A binder to the exposed strands of the peptidoglycan binding-like domain-containing protein from Legionellaceae faces a chemically mixed surface. Acidic and basic side chains lie among aliphatic and aromatic ones, and any polar group that loses its water on binding needs a new partner. The binder here is an antibody Fv, edited in successive rounds. Every structure and every effect on binding is computed, not measured.

The target sequence is: MGKQYTANAYCNEEKIATKEGDDIDQLYAWMVLQANGNFGDVHGEIIDNTTNKIVRKFQKAYED

The starting design is: VH: EVQLVESGGGLVQPGGSLRLSCAASGYRYRTYYVNWVRQAPGKGLEWVGDISPHSGLSNYNQNFKDRFTISRDKSKNTAYLQMNSLRAEDTAVYYCAREKSVWGDNFFIAYWGQGTLVTVSS VL: DIQMTQSPSSLSASVGDRVTITCRASESVSDDDYNNPNWFQQKPGKAPKLLIYSTSNLQSGVPSRFSGSGSGTDFTLTISSLQPEDFATYYCHQDHGSEWAFGQGTKVEIK

In silico complex, binder last:
Amino acid sequence: MGKQYTANAYCNEEKIATKEGDDIDQLYAWMVLQANGNFGDVHGEIIDNTTNKIVRKFQKAYED
Amino acid sequence: EVQLVESGGGLVQPGGSLRLSCAASGYRYRTYYVNWVRQAPGKGLEWVGDISPHSGLSNYNQNFKDRFTISRDKSKNTAYLQMNSLRAEDTAVYYCAREKSVWGDNFFIAYWGQGTLVTVSS
Amino acid sequence: DIQMTQSPSSLSASVGDRVTITCRASESVSDDDYNNPNWFQQKPGKAPKLLIYSTSNLQSGVPSRFSGSGSGTDFTLTISSLQPEDFATYYCHQDHGSEWAFGQGTKVEIK
Repeated sequence: MGKQYTANAYCNEEKIATKEGDDIDQLYAWMVLQANGNFGDVHGEIIDNTTNKIVRKFQKAYED
Repeated sequence: EVQLVESGGGLVQPGGSLRLSCAASGYRYRTYYVNWVRQAPGKGLEWVGDISPHSGLSNYNQNFKDRFTISRDKSKNTAYLQMNSLRAEDTAVYYCAREKSVWGDNFFIAYWGQGTLVTVSS
Repeated sequence: DIQMTQSPSSLSASVGDRVTITCRASESVSDDDYNNPNWFQQKPGKAPKLLIYSTSNLQSGVPSRFSGSGSGTDFTLTISSLQPEDFATYYCHQDHGSEWAFGQGTKVEIK
């Protein structure tokens, strides 16, 4: 199927996983699962492949 | 503890170019987005754009029509704003700002630099 | 592209007054993880300072006389009893994914 979005998950500044899809909410849930399965600082981004813009971000909680 | 320091502002003629720097300390800059925000004299705040610490991708305010480019140097914990084809209306104080997150996707500006003045004048 | 419209653009008030500033977003933000809005205070010659994040959360170190509220497209910043140090310009701010918008600002002046 056409893939409108790409989700990338990073741990300690390295990309650890990537997934394409058309549903931002499903990709976001997938990113959260990458954080639950990994040690370290996990971050995620969802990119709209048609505009090359980041449309959603994810990060583990901070203590502030 | 977190400190952001802008530099590189100054006087430049219309049509000229200038590169601003935003140096960060007190944090691992690589895990935070850096945003540029400007303020013309007597005017409000205007978002310029940001850069991802992860992908290096940037989002821009469309008002700048590709005249501005944001980049980073991971080894120096520094982000840059390259400004080209400068116009009088680009005269402003330019701030860099770092987002704070509480977990998930709640990102907001919590830390600002002192600003650097760019004056575009004949 | 989201636009944030503040009202009023300026107001005059006395120490002890209750002050309310409103901010309207051009689009309703769904309840799906966007931070809306943040409020900043700025004094002349200084960088903005965060007061309120995510509509109603008070930033650490900010006096409790500041509060935020609202939903949908309509939001308010309230100062319950204005103090001398509160005379400043206030901005609402919205992050919609990776696009930011600031309101035009509300200048709070001494009456």

Binder residues are labelled HC (heavy chain) or LC (light chain), and unlabelled residues belong to the target. Numbering is sequential along each chain and follows no antibody scheme. In the starting model, CDR-H2 lies against the strand bearing His43, Glu45 and Ile47, while CDR-H3 follows the stretch from Arg56 to Lys60.

In the first round, the HC L57S/E99G variant shows far poorer predicted binding than the starting design. HC Leu57 originally rests against Ile47, Asn52 and Ile54, and HC Glu99 forms a salt bridge with Lys57. The variant cannot be placed reliably. Losing either the nonpolar bulk or the charge could explain the result.

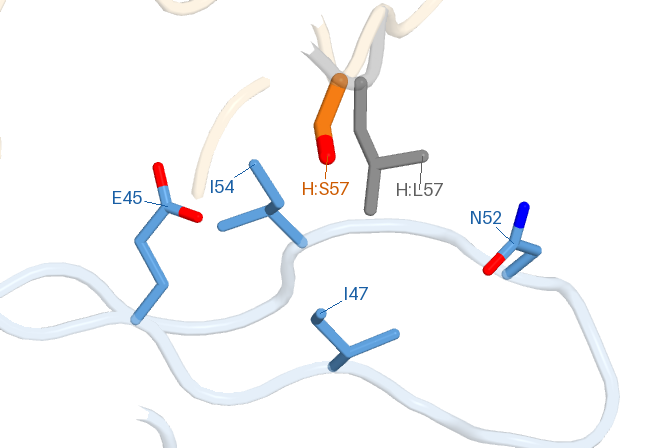
HC L57S is overlaid on the earlier pose, with the old side chain in gray, the new one in orange and target Glu45, Ile47, Asn52 and Ile54 in blue. Only one of the repeated predictions is pictured each time, with dashes for its possible hydrogen bonds; the text follows the consensus of the predictions, so the two can differ.

Predicted binding after HC S55K/LC S98D is worse than that of the best design so far. HC Ser55 hydrogen bonds to Glu45, and LC Ser98 to the backbone of Ile54. No dependable pose emerges for the variant, but the result suggests that at least one of these small hydroxyl side chains is poorly replaced by a charged one.

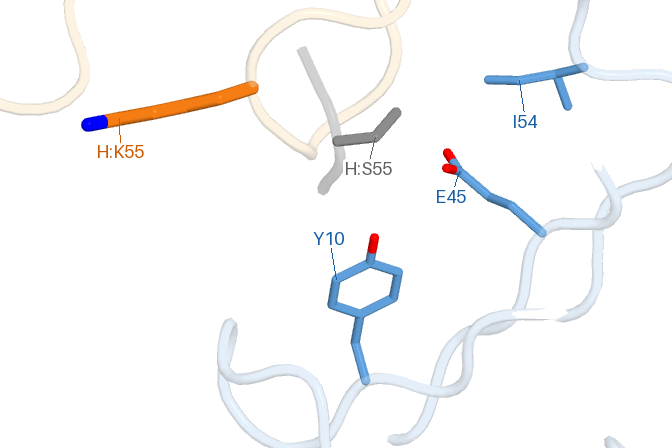
HC S55K is overlaid on the earlier pose beside target Tyr10, Glu45 and Ile54.

Swap in HC F107Y and the design is expected to bind about as well as before, so the edit is not kept. HC Phe107 lies against Lys57, Phe58 and Gln59, whereas the tyrosine has no lasting contact. The backbone bond from HC Gly104 to Gln59 and salt bridges to Arg56 and Lys53 also disappear. These losses leave the unchanged outcome unexplained.

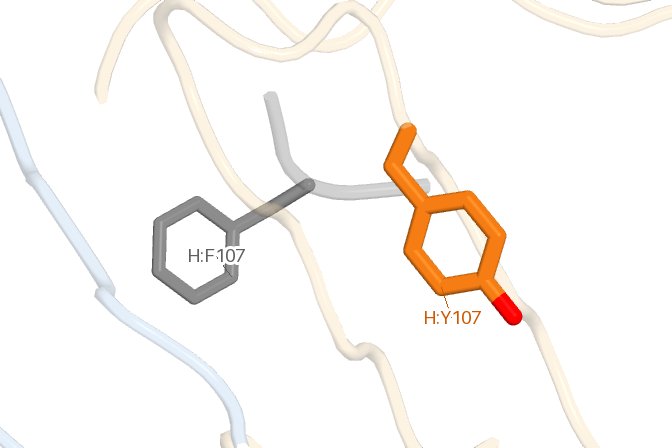
HC F107Y is shown with the old binder overlaid on the new pose and no target residue near enough to draw.

The LC D31Y variant shows better predicted binding and becomes the best design so far. The aspartate in CDR-L1 has no persistent partner, but the tyrosine settles against Arg56. An aromatic ring can cover the flat guanidinium group or aliphatic stem of an arginine. That may outweigh the accompanying loss of the salt bridge from LC Asp33 to Arg56 and the hydrogen bond from LC Ser98 to Ile54.

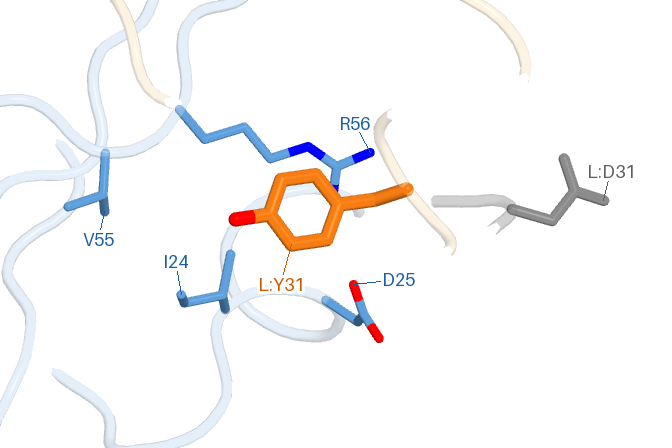
LC D31Y is shown near target Ile24, Asp25, Val55 and Arg56, with the old binder overlaid on the new pose.

Modelled binding after HC S55D/Y111W is far worse than that of the best design so far, and the pose is uncertain. HC Tyr111 has no stable contact beforehand, while HC Ser55 bonds to Glu45. An aspartate would confront that carboxylate with a like charge, a plausible cause, although the tryptophan may contribute.

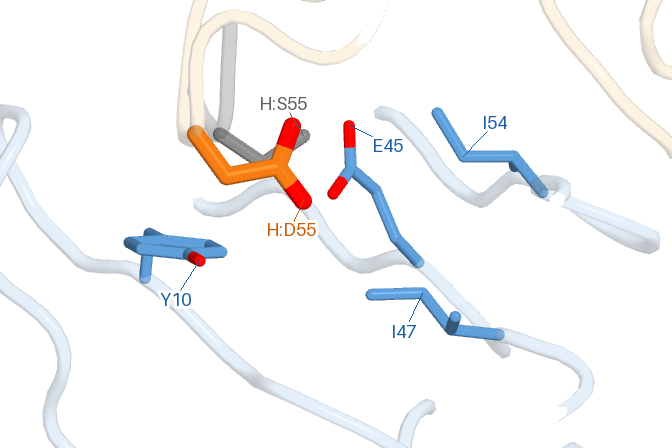
HC S55D is shown with target Tyr10, Glu45, Ile47 and Ile54.

Swap in HC S52K and the Fv ends up a far weaker predicted binder. HC Ser52 in CDR-H2 also hydrogen bonds to Glu45, and the lysine variant yields no trustworthy pose. Although its charge complements the glutamate, lysine is probably too long for a space that fits serine.

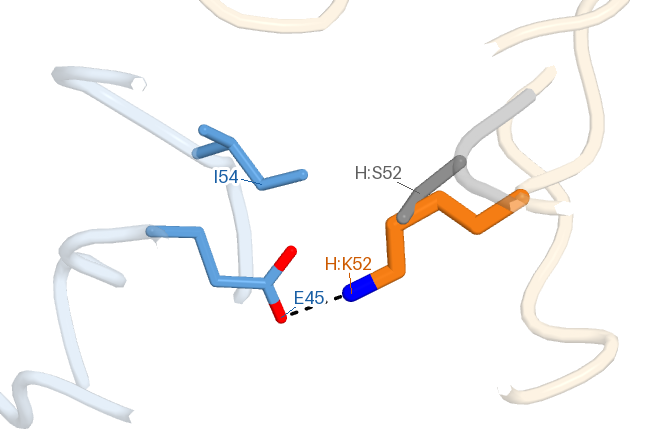
HC S52K is shown with target Glu45 and Ile54.

The HC G104M/LC E99Y variant shows poorer computed binding. The backbone bond between HC Gly104 and Gln59 is lost, as is the salt bridge from LC Glu99 to Lys53, and neither replacement finds a steady partner. HC Asp105 also leaves Tyr28, and HC Phe107 leaves Lys57. This suggests a displaced CDR-H3, perhaps because its shape depends on the backbone freedom of glycine.

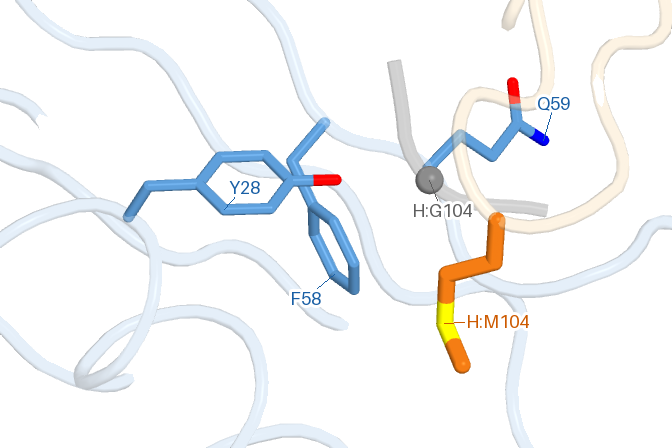
HC G104M is shown with target Tyr28, Phe58 and Gln59.

Predicted binding after HC H54V is better than that of the best design so far, and the edit is carried forward. The histidine in CDR-H2 contacts Tyr10, His43 and Glu45. Valine keeps Tyr10 and His43 and touches Glu13 in place of Glu45. A compact nonpolar side chain seems to fit against the target's rings better than an imidazole does.

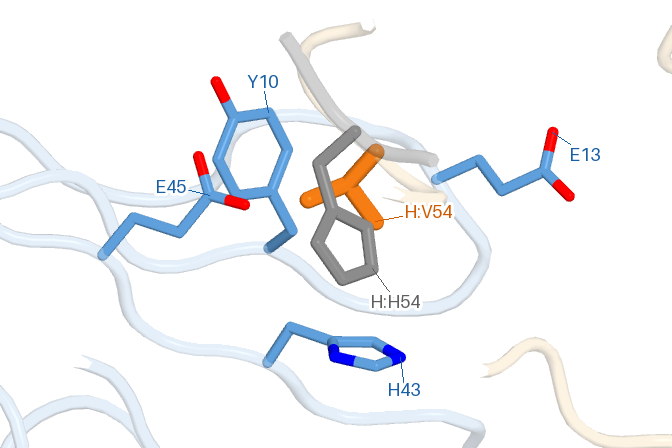
HC H54V is shown with target Tyr10, Glu13, His43 and Glu45.

Swap in HC P53M and the design is predicted to bind far more weakly. The proline only grazes His43, and methionine makes no lasting contact, although HC Tyr33 gains packing and a hydrogen bond with His43. The contacts do not explain so large a decline. Proline may instead hold CDR-H2 in the shape its neighbours require.

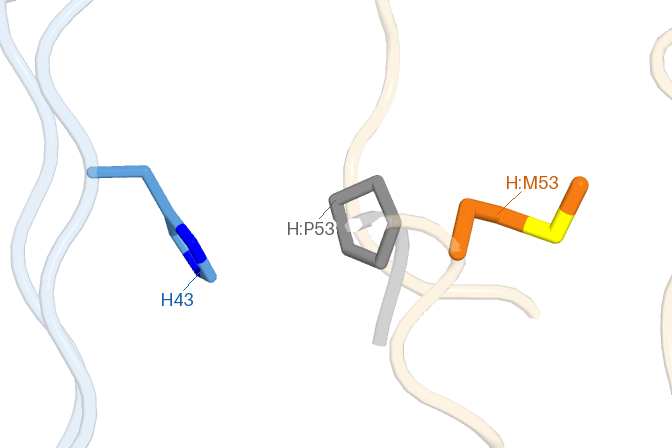
HC P53M is shown with target His43.

The HC R30V/V102L variant shows better predicted binding, and both edits are retained. HC Arg30, which by this round lies against Tyr62, gives way to a valine contacting Asp41 and Ala61. HC Val102 merely brushes Gln59 and Ala61, whereas leucine forms a backbone-to-backbone hydrogen bond with Ala61 and rests on Tyr62 and Glu63. HC Lys100 also gains a bond to the Tyr62 backbone. Closer engagement of the target's terminal loop probably helps, but neither edit can take sole credit.

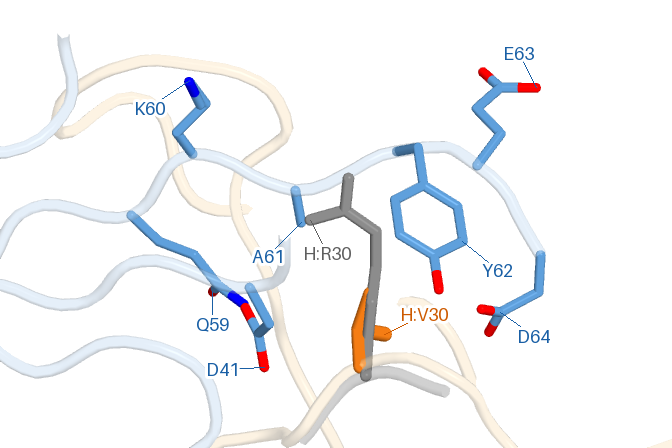
HC R30V is shown with target Asp41 and the stretch from Gln59 to Asp64.

Computed binding after HC V30F/S55V is far worse than that of the best design so far, with no reliable pose. Phenylalanine may crowd the space that HC Val30 occupies beside Asp41 and Ala61, while valine at HC position 55 has no hydroxyl to offer Glu45. Either change could be responsible.

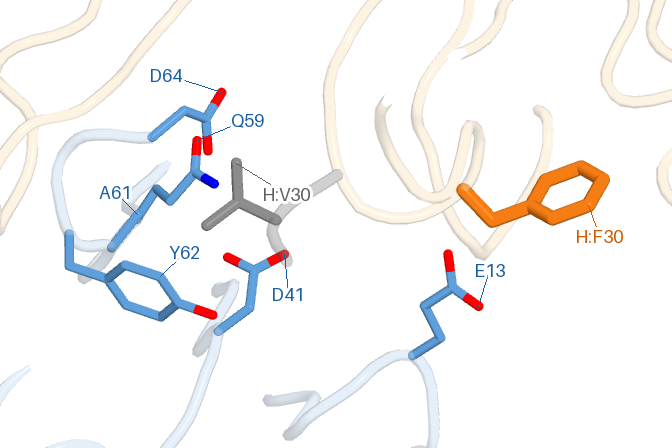
HC V30F is overlaid on the earlier pose near target Glu13, Asp41, Gln59, Ala61, Tyr62 and Asp64.

Swap in HC Y33L/L102F and the Fv ends up a far weaker binder in the model. HC Tyr33 hydrogen bonds to Glu45 and lies along Lys57, but leucine only skims Ile54 and Lys57. HC Phe102 preserves the Ala61 bond and the Glu63 contact while losing Tyr62. HC Thr31 also loses its bonds to Asp41 and His43. New contacts elsewhere, including HC Tyr29 against Asp41, apparently do not compensate.

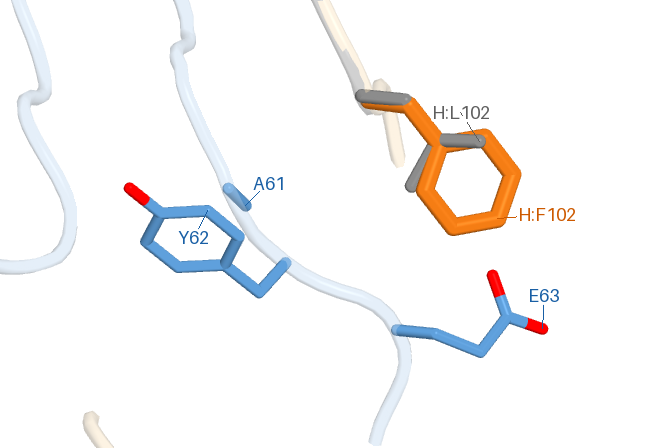
HC L102F is shown with target Ala61, Tyr62 and Glu63.

The HC L57T/D105M variant shows poorer predicted binding. The smaller threonine retains leucine's contact with Ile54 but no longer reaches Ile47. HC Asp105 forms a salt bridge with Arg56 and engages the helical Tyr28 through packing and a backbone hydrogen bond, and methionine keeps none of this. Reduced nonpolar contact and the missing charge pair are both plausible costs.

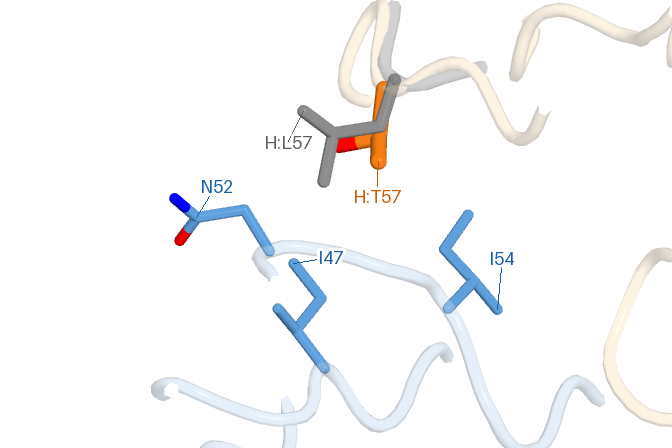
HC L57T is shown with target Ile47, Asn52 and Ile54.

Binding after HC V54S is predicted to be worse than that of the best design so far. Serine still touches Tyr10 and adds a hydrogen bond to His43, but gives up valine's packing against Glu13 and His43. Nearby, HC Val30 leaves Ala61 and HC Thr31 loses its bonds to Asp41. As in the comparison with histidine, nonpolar fit appears to matter more here than hydrogen bonding.

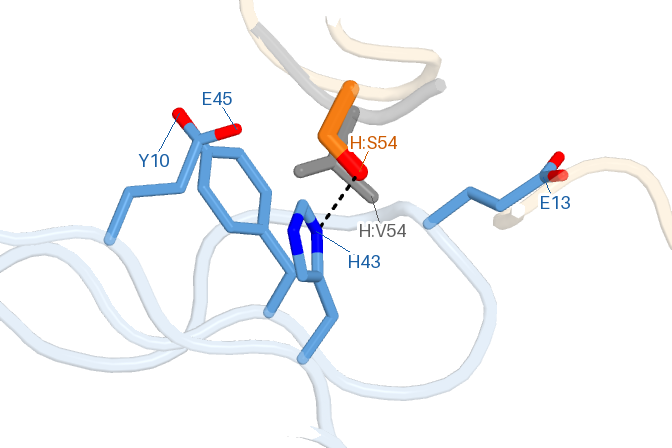
HC V54S is shown with target Tyr10, Glu13, His43 and Glu45.

Swap in HC L57I/D105E and the Fv ends up a stronger predicted binder, so both edits are kept. Isoleucine covers Ile47 and Ile54 as leucine does. Glutamate retains the Arg56 salt bridge and the packing against Tyr28, gives up the backbone bond to that tyrosine, and now also lies along Arg56. Elsewhere, HC Tyr33 closes against Glu45 and LC Ser98 bonds to Lys57. The longer acid, the altered branching or both may improve the fit.

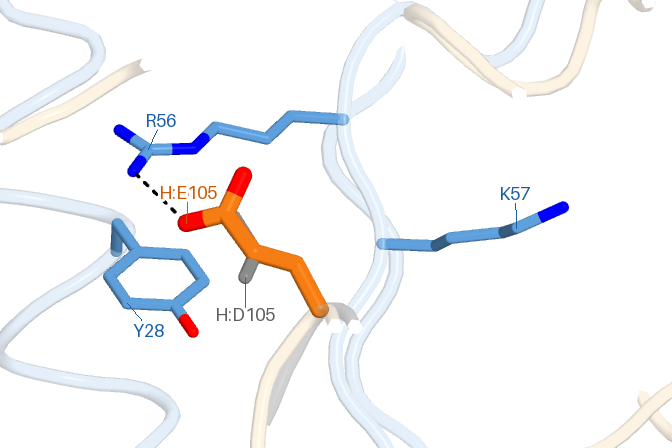
HC D105E is shown with target Tyr28, Arg56 and Lys57.

The HC L102G/E105D variant shows far poorer modelled binding. Glycine loses leucine's bond to Ala61 and its hold on Tyr62 and Glu63, making only glancing contact from Gln59 to Ala61. The restored aspartate holds neither Tyr28 nor Arg56. Since aspartate reaches both in earlier designs, a loop loosened by glycine is a reasonable, though untested, explanation.

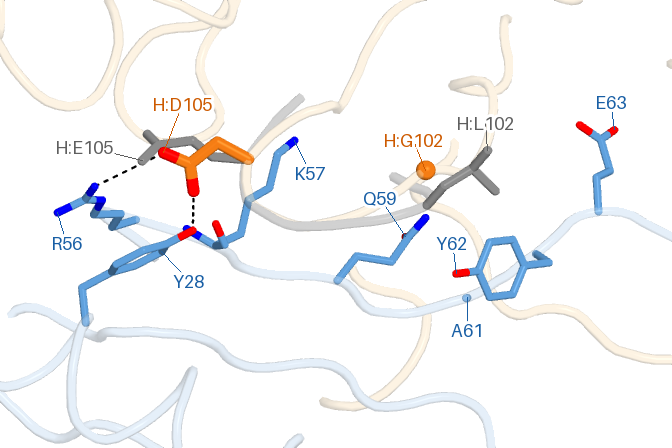
HC L102G/E105D is shown with target Tyr28, Arg56, Lys57, Gln59, Ala61, Tyr62 and Glu63.

Predicted binding after HC P53T is far worse than that of the best design so far. Threonine lacks even proline's faint contact with His43, and the contacts of CDR-H1 rearrange. HC Thr31 loses bonds to Asp41 and Gln59, while HC Tyr32 trades its bond to Asp64 for packing against Glu13, His43 and Gln59. Together with the methionine result, this points to a structural role for proline.

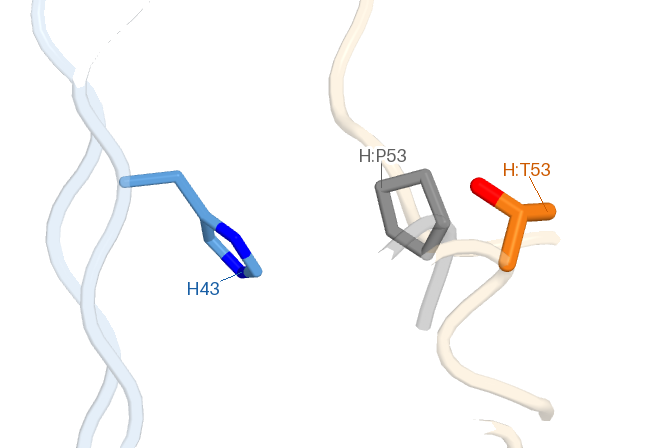
HC P53T is shown with target His43.

The best design overall combines HC R30V/H54V/L57I/V102L/D105E with LC D31Y. It is predicted to bind far better than the starting design, and its interface is modelled with confidence.

Its sequence is: VH: EVQLVESGGGLVQPGGSLRLSCAASGYRYVTYYVNWVRQAPGKGLEWVGDISPVSGISNYNQNFKDRFTISRDKSKNTAYLQMNSLRAEDTAVYYCAREKSLWGENFFIAYWGQGTLVTVSS VL: DIQMTQSPSSLSASVGDRVTITCRASESVSYDDYNNPNWFQQKPGKAPKLLIYSTSNLQSGVPSRFSGSGSGTDFTLTISSLQPEDFATYYCHQDHGSEWAFGQGTKVEIK

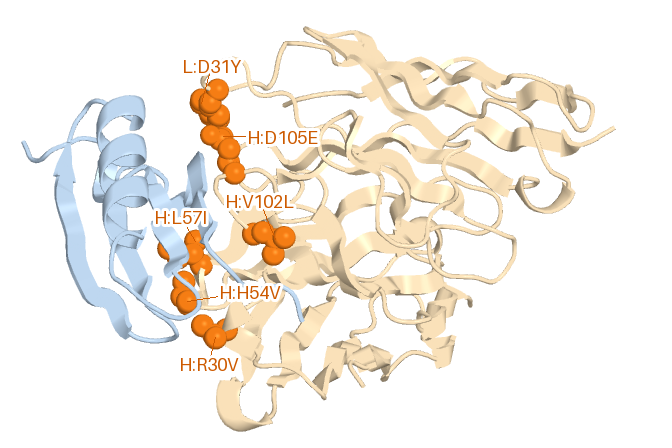
The final complex is shown with the target in pale blue, the binder in pale orange and the side chains that differ from the start as orange spheres.

The predictions favor a binder that meets Glu45 with hydroxyl groups, supplied by HC Tyr33, HC Ser52 and HC Ser55. Beside these, they favor branched nonpolar side chains, with HC Val54 against Tyr10 and His43 and HC Ile57 across Ile47 and Ile54. The target's basic strand is matched by acids: LC Glu99 pairs with Lys53, HC Glu105 with Arg56, and HC Glu99 and LC Asp95 with Lys57. Aromatic residues add cover, with LC Tyr31 on Arg56, HC Phe107 along Lys57 to Gln59, and HC Trp103 against Val32, Ala35, Phe58 and Lys60. CDR-H3 also pairs its backbone with Gln59 and Ala61 through HC Ser101, HC Leu102 and HC Gly104, while the leucine side chain rests on Tyr62 and Glu63.

The clearest changes to avoid, because each is tested alone, are replacing HC Pro53, placing lysine at HC position 52 and making HC position 54 polar. Paired edits argue more tentatively against removing the other hydroxyls around Glu45, neutralizing the acids that face the basic strand, shrinking HC positions 57 or 102, and adding bulk at HC positions 30, 102 or 104. On the whole, the predictions favor refining the packing around an intact polar network, while preserving the residues that appear to shape the loops.